Substitutions in a minibinder against ribosomal protein bS6

The target is small ribosomal subunit protein bS6 from an Omnitrophica bacterium.

Target sequence: MKKYEGMFIIKADLAKEGLEKTATQVQDIIKKQDGSLDNIKEWGKQKLAYPIKKHKEGVYYLIDFHIDTTAIAKIRRSFSLNESILRVLITEQA

Starting binder sequence: SRLRRLVRRLARRNPFVTPRLQRRILRAAERNVPGADFSPGTLVDLMFLLLSPKEKEEIIAAGGPAALAAAEAADQ

Co-folded model of the target and the binder:
Amino acid sequence: MKKYEGMFIIKADLAKEGLEKTATQVQDIIKKQDGSLDNIKEWGKQKLAYPIKKHKEGVYYLIDFHIDTTAIAKIRRSFSLNESILRVLITEQA
Amino acid sequence: SRLRRLVRRLARRNPFVTPRLQRRILRAAERNVPGADFSPGTLVDLMFLLLSPKEKEEIIAAGGPAALAAAEAADQ
């Protein structure tokens, strides 16, 4: 297992329940691949430097987690199927 | 390449973007968007992700990740 840092930008026009559901879905996808969640930081609604899919704002979630490197491609695919997620960036921590 | 040019352009305008951070950005970008067109917005968000916790707090206080792009917009 390696340590990763993921940033998830979620549609800001979702209701509170939709935002919470999306955040839970992200966490569940990681857990289903036997990942462990180390830390979650919520920065809330932020103005985007450039619109994403015509959205000018997004809700930023940063998640530190441990997972097998082989699972990264699988979780990226799962995240890409969620239309509430505007952008996913995942980096390996040193 | 287009990615390297974008990274260098943003680095000229951002005091947080050291040469070491530029290399980290390029490596991380290849892992996130291999071989695909890399937008300036994705690069700004990747820069934010790679900042230290203190630097992230400073950027949030300055208006969020969009603040990293402000210097670039002023030159265009």
């Amino acid at each position: 297992m390696k340590k990763y840092e993921g940033m998830f930008i979620i549609k800001a026009d979702l209701a509170k329940e939709g935002l919470e559901k999306t955040a839970t879905q992200v966490q569940d996808i990681i857990k289903k691949q036997d990942g462990s969640l180390d830390n979650i930081k919520e920065w809330g609604k932020q103005k985007l430097a450039y619109p994403i899919k015509k959205h000018k704002e997004g809700v930023y979630y940063l998640i530190d987690f441990h997972i097998d490197t082989t699972a990264i491609a699988k979780i990226r695919r799962s995240f890409s199927l969620n239309e509430s997620i505007l952008r996913v960036l995942i980096t390996e921590q040193a | 390449s287009r990615l390297r040019r974008l990274v260098r352009r943003l680095a000229r305008r951002n005091p947080f973007v050291t040469p070491r951070l530029q290399r980290r950005i390029l490596r991380a970008a290849e892992r996130n968007v291999p071989g695909a067109d890399f937008s300036p917005g994705t690069l700004v968000d990747l820069m934010f992700l790679l900042l230290s916790p203190k630097e992230k707090e400073e950027i949030i206080a300055a208006g969020g990740p969009a603040a990293l792009a402000a210097a670039e917009a002023a030159d265009q």

All structures and outcomes here are computed predictions, and none has been tested experimentally.

Round 1 changes the binder by N to I at position 32, S to D at 39 and G to K at 64. N32 hydrogen-bonds to target R76 and the backbone of target I90, while S39 and G64 only graze the target. Predicted affinity turns out far lower, and the starting design remains the parent. The variant cannot be placed reliably, possibly because isoleucine's side chain cannot make those hydrogen bonds.

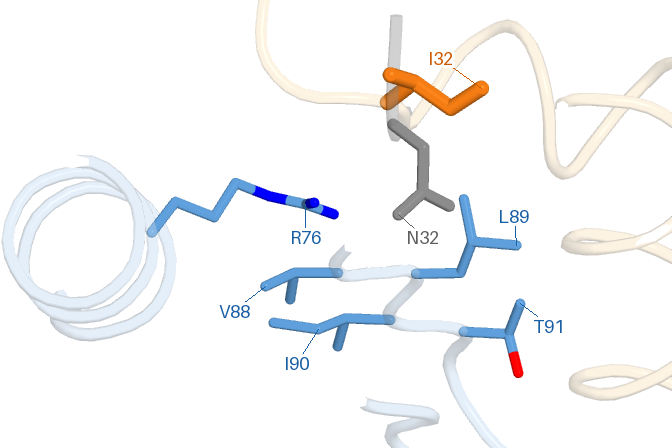
N to I at 32 near target R76, L89 and I90, with the old side chain gray, the new one orange and target residues blue. Here and below, any dashes link polar atoms that lie close in one sampled model; the discussion ignores those that don't recur across predictions.

Round 2 tries L to R at position 6 and F to W at 48. L6 has no lasting target contact, and F48 rests against target M7, W43 and Y60. With these substitutions, binding is expected to weaken greatly. No dependable complex emerges to show which is responsible.

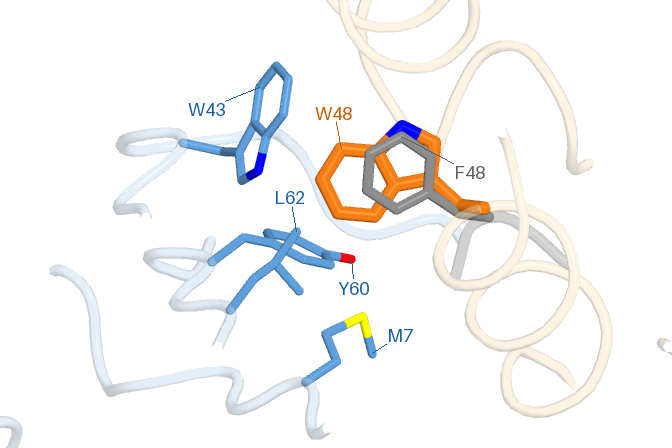
F to W at 48 beside target M7, W43, Y60 and L62.

Round 3 makes D to E at position 45, L to F at 49 and A to E at 66. D45 forms a salt bridge with target R87 and a hydrogen bond with Y60. L49 touches target E5, M7 and L62, and A66 touches target A49. The prediction flags a large affinity loss, with no clear binding mode. Glutamate keeps the charge, but its extra length may misalign those bonds.

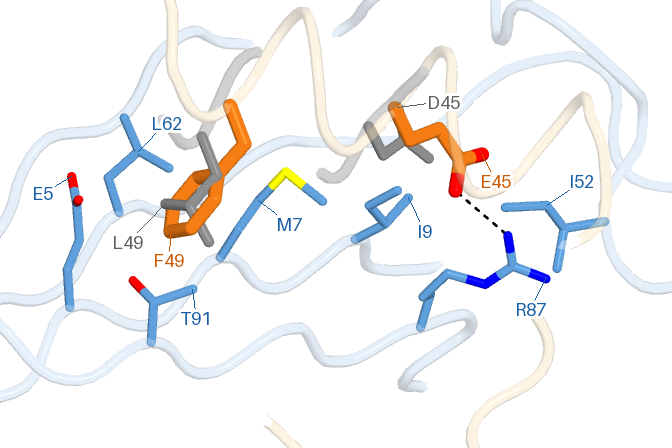
D to E at 45 and L to F at 49 near target E5, M7, L62 and R87.

Round 4 introduces D to T at position 45, A to D at 69 and E to W at 72. D45 bonds to target Y60 and R87, A69 brushes target A49, and E72 hydrogen-bonds to target Y50. In sum, this is a major predicted setback. Placement is uncertain, but removing both carboxylates could cost polar contacts at two sites.

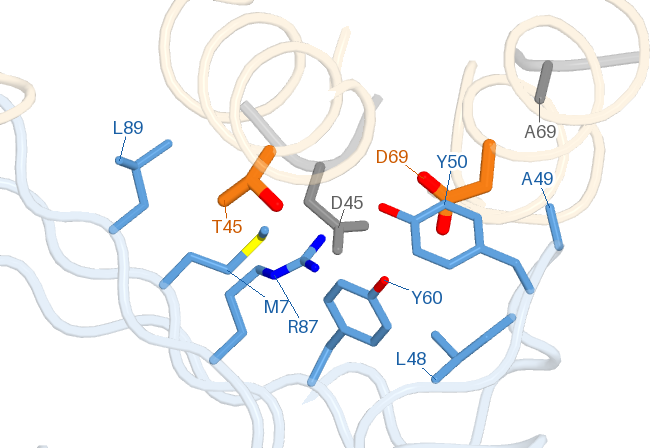
D to T at 45 and A to D at 69 near target A49, Y60 and R87.

Round 5 combines G to I at position 41, D to I at 45 and I to K at 60. The G41 backbone and D45 both bond to target R87, and I60 lies against target W43 and Q46. Computed affinity comes out much lower, without a trustworthy pose. Isoleucine cannot replace a salt bridge, and lysine may suit the aromatic W43 surface less well.

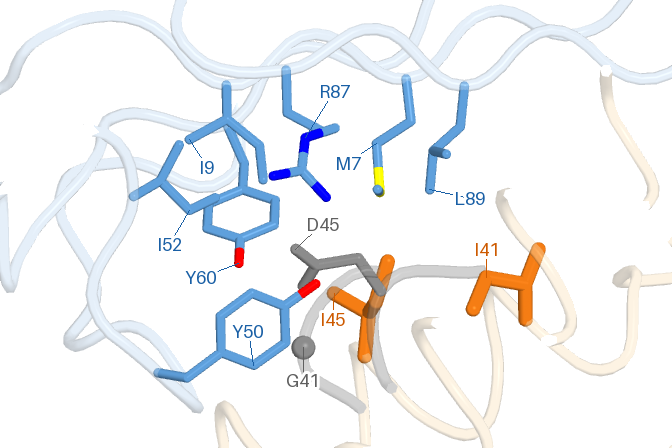
D to I at 45 and G to I at 41 near target Y50, Y60 and R87.

Round 6 tests D to Y at position 45, L to I at 46 and F to S at 48. D45 and F48 both meet target M7 and Y60, while L46 skims target L89 and T91. Once these are applied, modelled binding should weaken sharply. The complex is unresolved, but tyrosine may crowd its site while serine leaves hydrophobic surface uncovered.

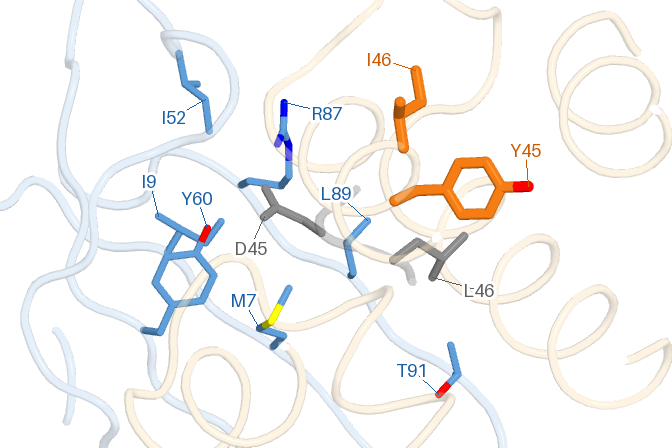
D to Y at 45 and L to I at 46 near target Y60, R87 and L89.

Round 7 makes A to T at position 28, D to F at 45 and L to H at 49. A28 grazes target T91, D45 pairs with target R87, and L49 covers target E5, M7 and L62. A steep drop in predicted affinity is flagged, and no reliable pose results. Losing a charge at 45 and adding polarity at 49 could each mismatch the surface opposite.

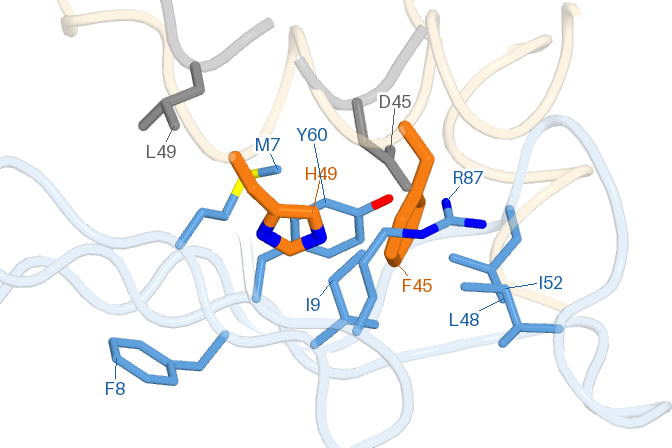
L to H at 49 and D to F at 45 near target M7, Y60 and R87.

Round 8, still from the starting design, tries P to L at position 40, T to V at 42 and I to V at 59. P40 sits against target Y50, T42 hydrogen-bonds to target R87, and I59 makes no regular contact. The predicted verdict is an improvement, and this variant becomes the parent. L40 keeps the Y50 contact, V42 trades the hydrogen bond for packing against R87, and V59 stays out of contact. Binder L49 loses target L62. Better nonpolar packing may explain the gain, though no single substitution can be credited.

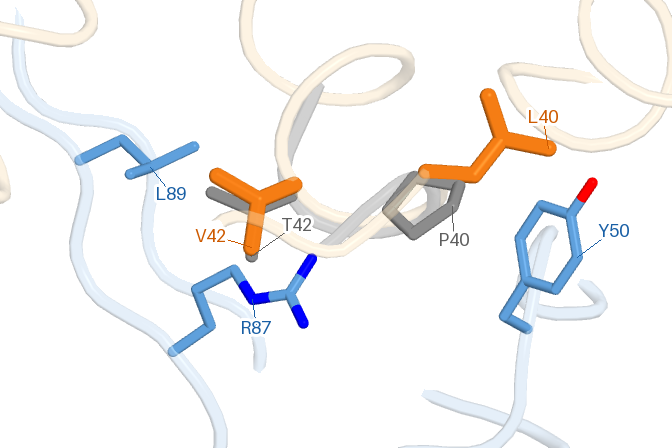
T to V at 42 and P to L at 40 near target Y50, R87 and L89.

Round 9 introduces R to D at position 31, F to W at 48 and P to E at 53. R31 forms a salt bridge with target E92, F48 contacts target M7, W43 and Y60, and P53 has no steady partner. Predicted affinity turns out higher, and all three are carried forward. D31 makes a backbone hydrogen bond to target R76, and E53 pairs with target K41 and touches W43. W48 keeps the old contacts and adds target L62, which binder L49 also regains. The larger ring and new salt bridge may both help. Tryptophan is accommodated here, suggesting that round 2 suffered from the arginine at 6 or from its different background.

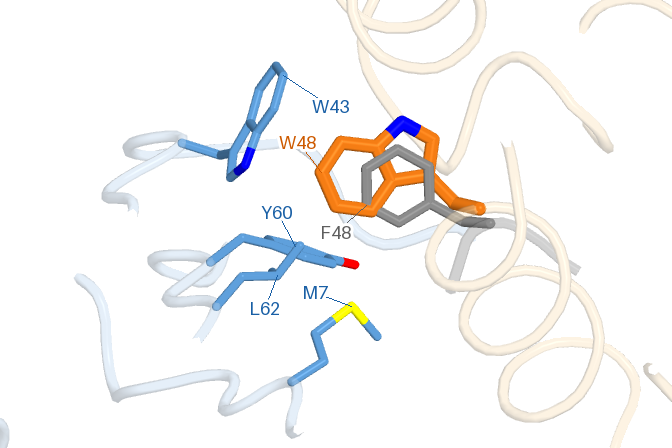
F to W at 48 among target M7, W43, Y60 and L62.

Round 10 changes A to P at position 36 and A to E at 62. Neither alanine consistently touches the target. With this pair, binding is expected to weaken markedly, so the parent stays. Neither new residue engages the target, yet the binder shifts and its L49 loses target E5 and T91. The contacts do not explain the shift.

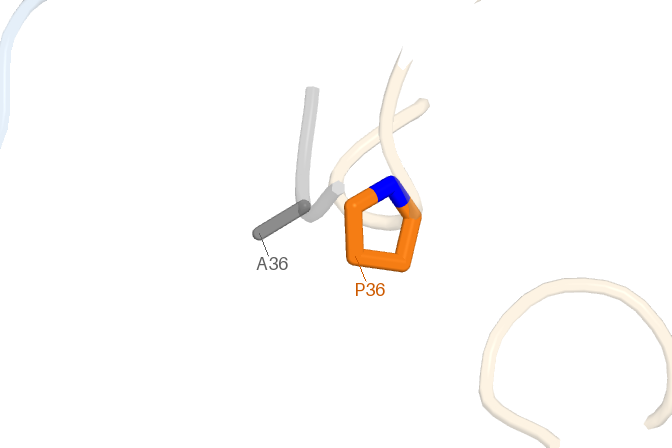
A to P at 36, with no target residue near enough to draw.

Round 11 pairs A to P at position 36 with F to E at 38. Neither old residue has a stable target contact. The prediction flags a large affinity gain, making this the parent. P36 remains out of contact and E38 just reaches target R87, while binder V42 settles against R87 and binder L49 loses target T91. An acid near that arginine may be electrostatically favorable, although such small contact changes hardly explain so large a gain. Since round 10 shares the proline, the difference probably lies with the accompanying substitutions.

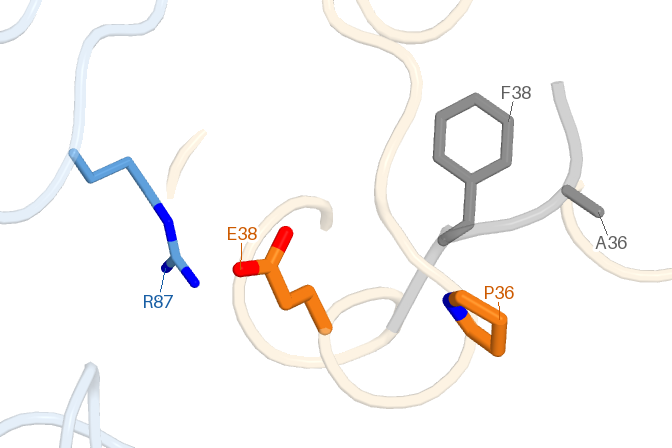
F to E at 38 and A to P at 36, shown with target R87.

Round 12 tries D to R at position 31, L to H at 50 and P to A at 65. D31 has its backbone hydrogen bond with target R76, L50 brushes target E5 and T91, and P65 leans on target Q46 and Y60. Overall, this is a severe predicted setback, with no credible pose. Arginine might be repelled by target R76, although the starting design tolerates it, and alanine offers less packing surface than proline.

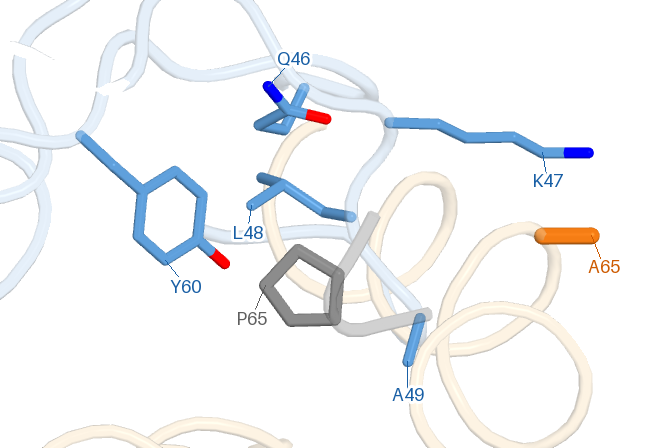
P to A at 65 near target Q46, A49 and Y60.

Round 13 makes A to G at position 28, L to A at 46 and E to W at 53. A28 lightly touches target T91, L46 now packs against target L89, and E53 pairs with target K41. Computed affinity ends up far lower, and the binder's position is uncertain. Plausible costs are a looser helix from glycine, a gap at 46 and a lost salt bridge.

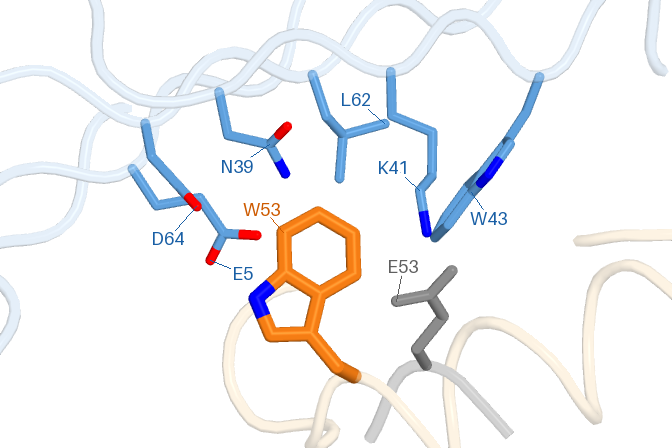
E to W at 53 near target K41, W43 and L62.

Round 14 combines N to L at position 32, G to F at 41 and D to F at 45. N32 bonds to target R76 and I90, G41 skims target Y50 and R87, and D45 bonds to target Y60 and R87. With all three applied, modelled binding should weaken greatly. No convincing complex forms, perhaps because nonpolar side chains replace two polar anchors.

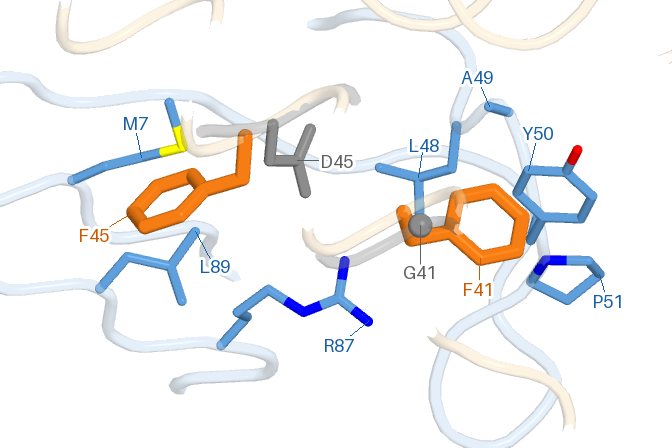
D to F at 45 and G to F at 41 near target M7, Y50 and R87.

Round 15 tests V to Y at position 42 and D to M at 45. Both old residues engage target R87, by packing and by a salt bridge respectively. The flag is for a large predicted affinity loss. The pose is unreliable, but methionine cannot pair with the arginine's charge, and tyrosine may crowd it.

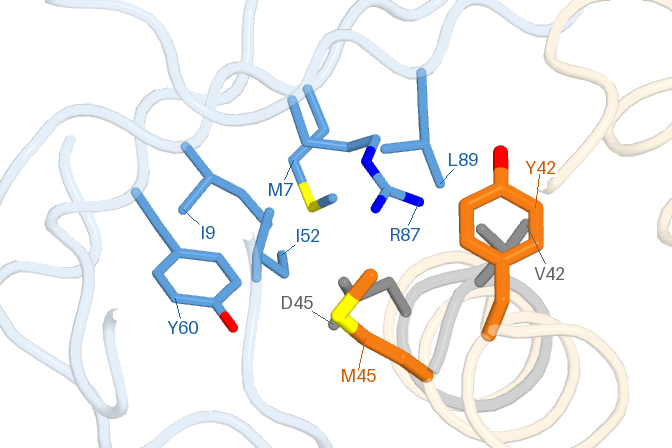
D to M at 45 and V to Y at 42 near target M7, Y60 and R87.

Round 16 changes D to S at position 45 and A to T at 66. D45 holds target M7, Y60 and R87, and A66 rests on target A49. The net prediction is a large setback. T66 keeps its contact, but S45 only grazes target M7, I9, R87 and L89. Binder A69 gains target Y50, while binder V42 loses R87 and binder E57 loses a salt bridge with target K41. Serine, being short and neutral, probably cannot stand in for aspartate.

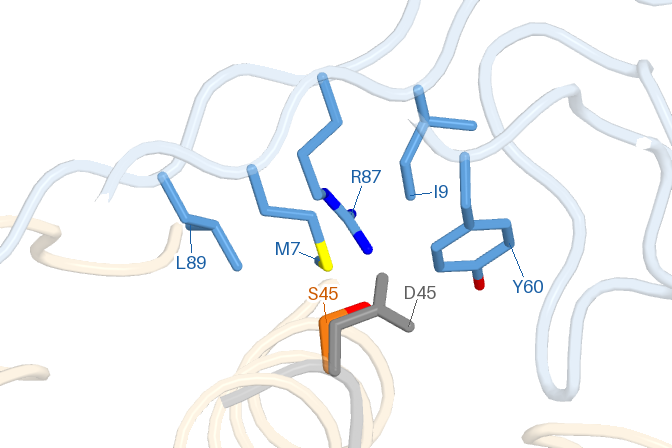
D to S at 45 near target M7, Y60 and R87.

The best design is the round 11 variant, which is predicted to bind far better than the start. It carries L40, V42 and V59 from round 8, D31, W48 and E53 from round 9, and P36 and E38 from round 11.

Final binder sequence: SRLRRLVRRLARRNPFVTPRLQRRILRAAEDNVPGPDESLGVLVDLMWLLLSEKEKEEVIAAGGPAALAAAEAADQ

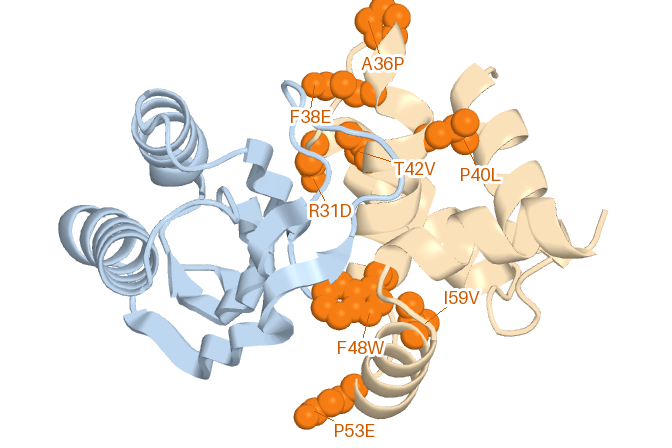
The final complex, with the target pale blue, the binder pale orange and side chains that differ from the start as orange spheres.

The predictions favor a hydrophobic center with polar anchors. The center uses an aromatic residue at binder position 48 and leucine at 49, together covering target M7, W43, Y60 and L62, with nonpolar support from binder 40, 42, 46, 60, 65 and 66. The anchors are aspartate at 45, facing target Y60 and R87, and asparagine at 32, facing target R76 and I90. Acidic residues near the target's basic ones also appear welcome: 53 and 57 by K41, 38 by R87 and 31 by R76.

The predictions argue against shrinking the packing residues, making them polar or replacing either anchor. Because substitutions always come in groups, these preferences are inferences. The most consistent is to keep D45, since every variant lacking it fares far worse, even the one with glutamate.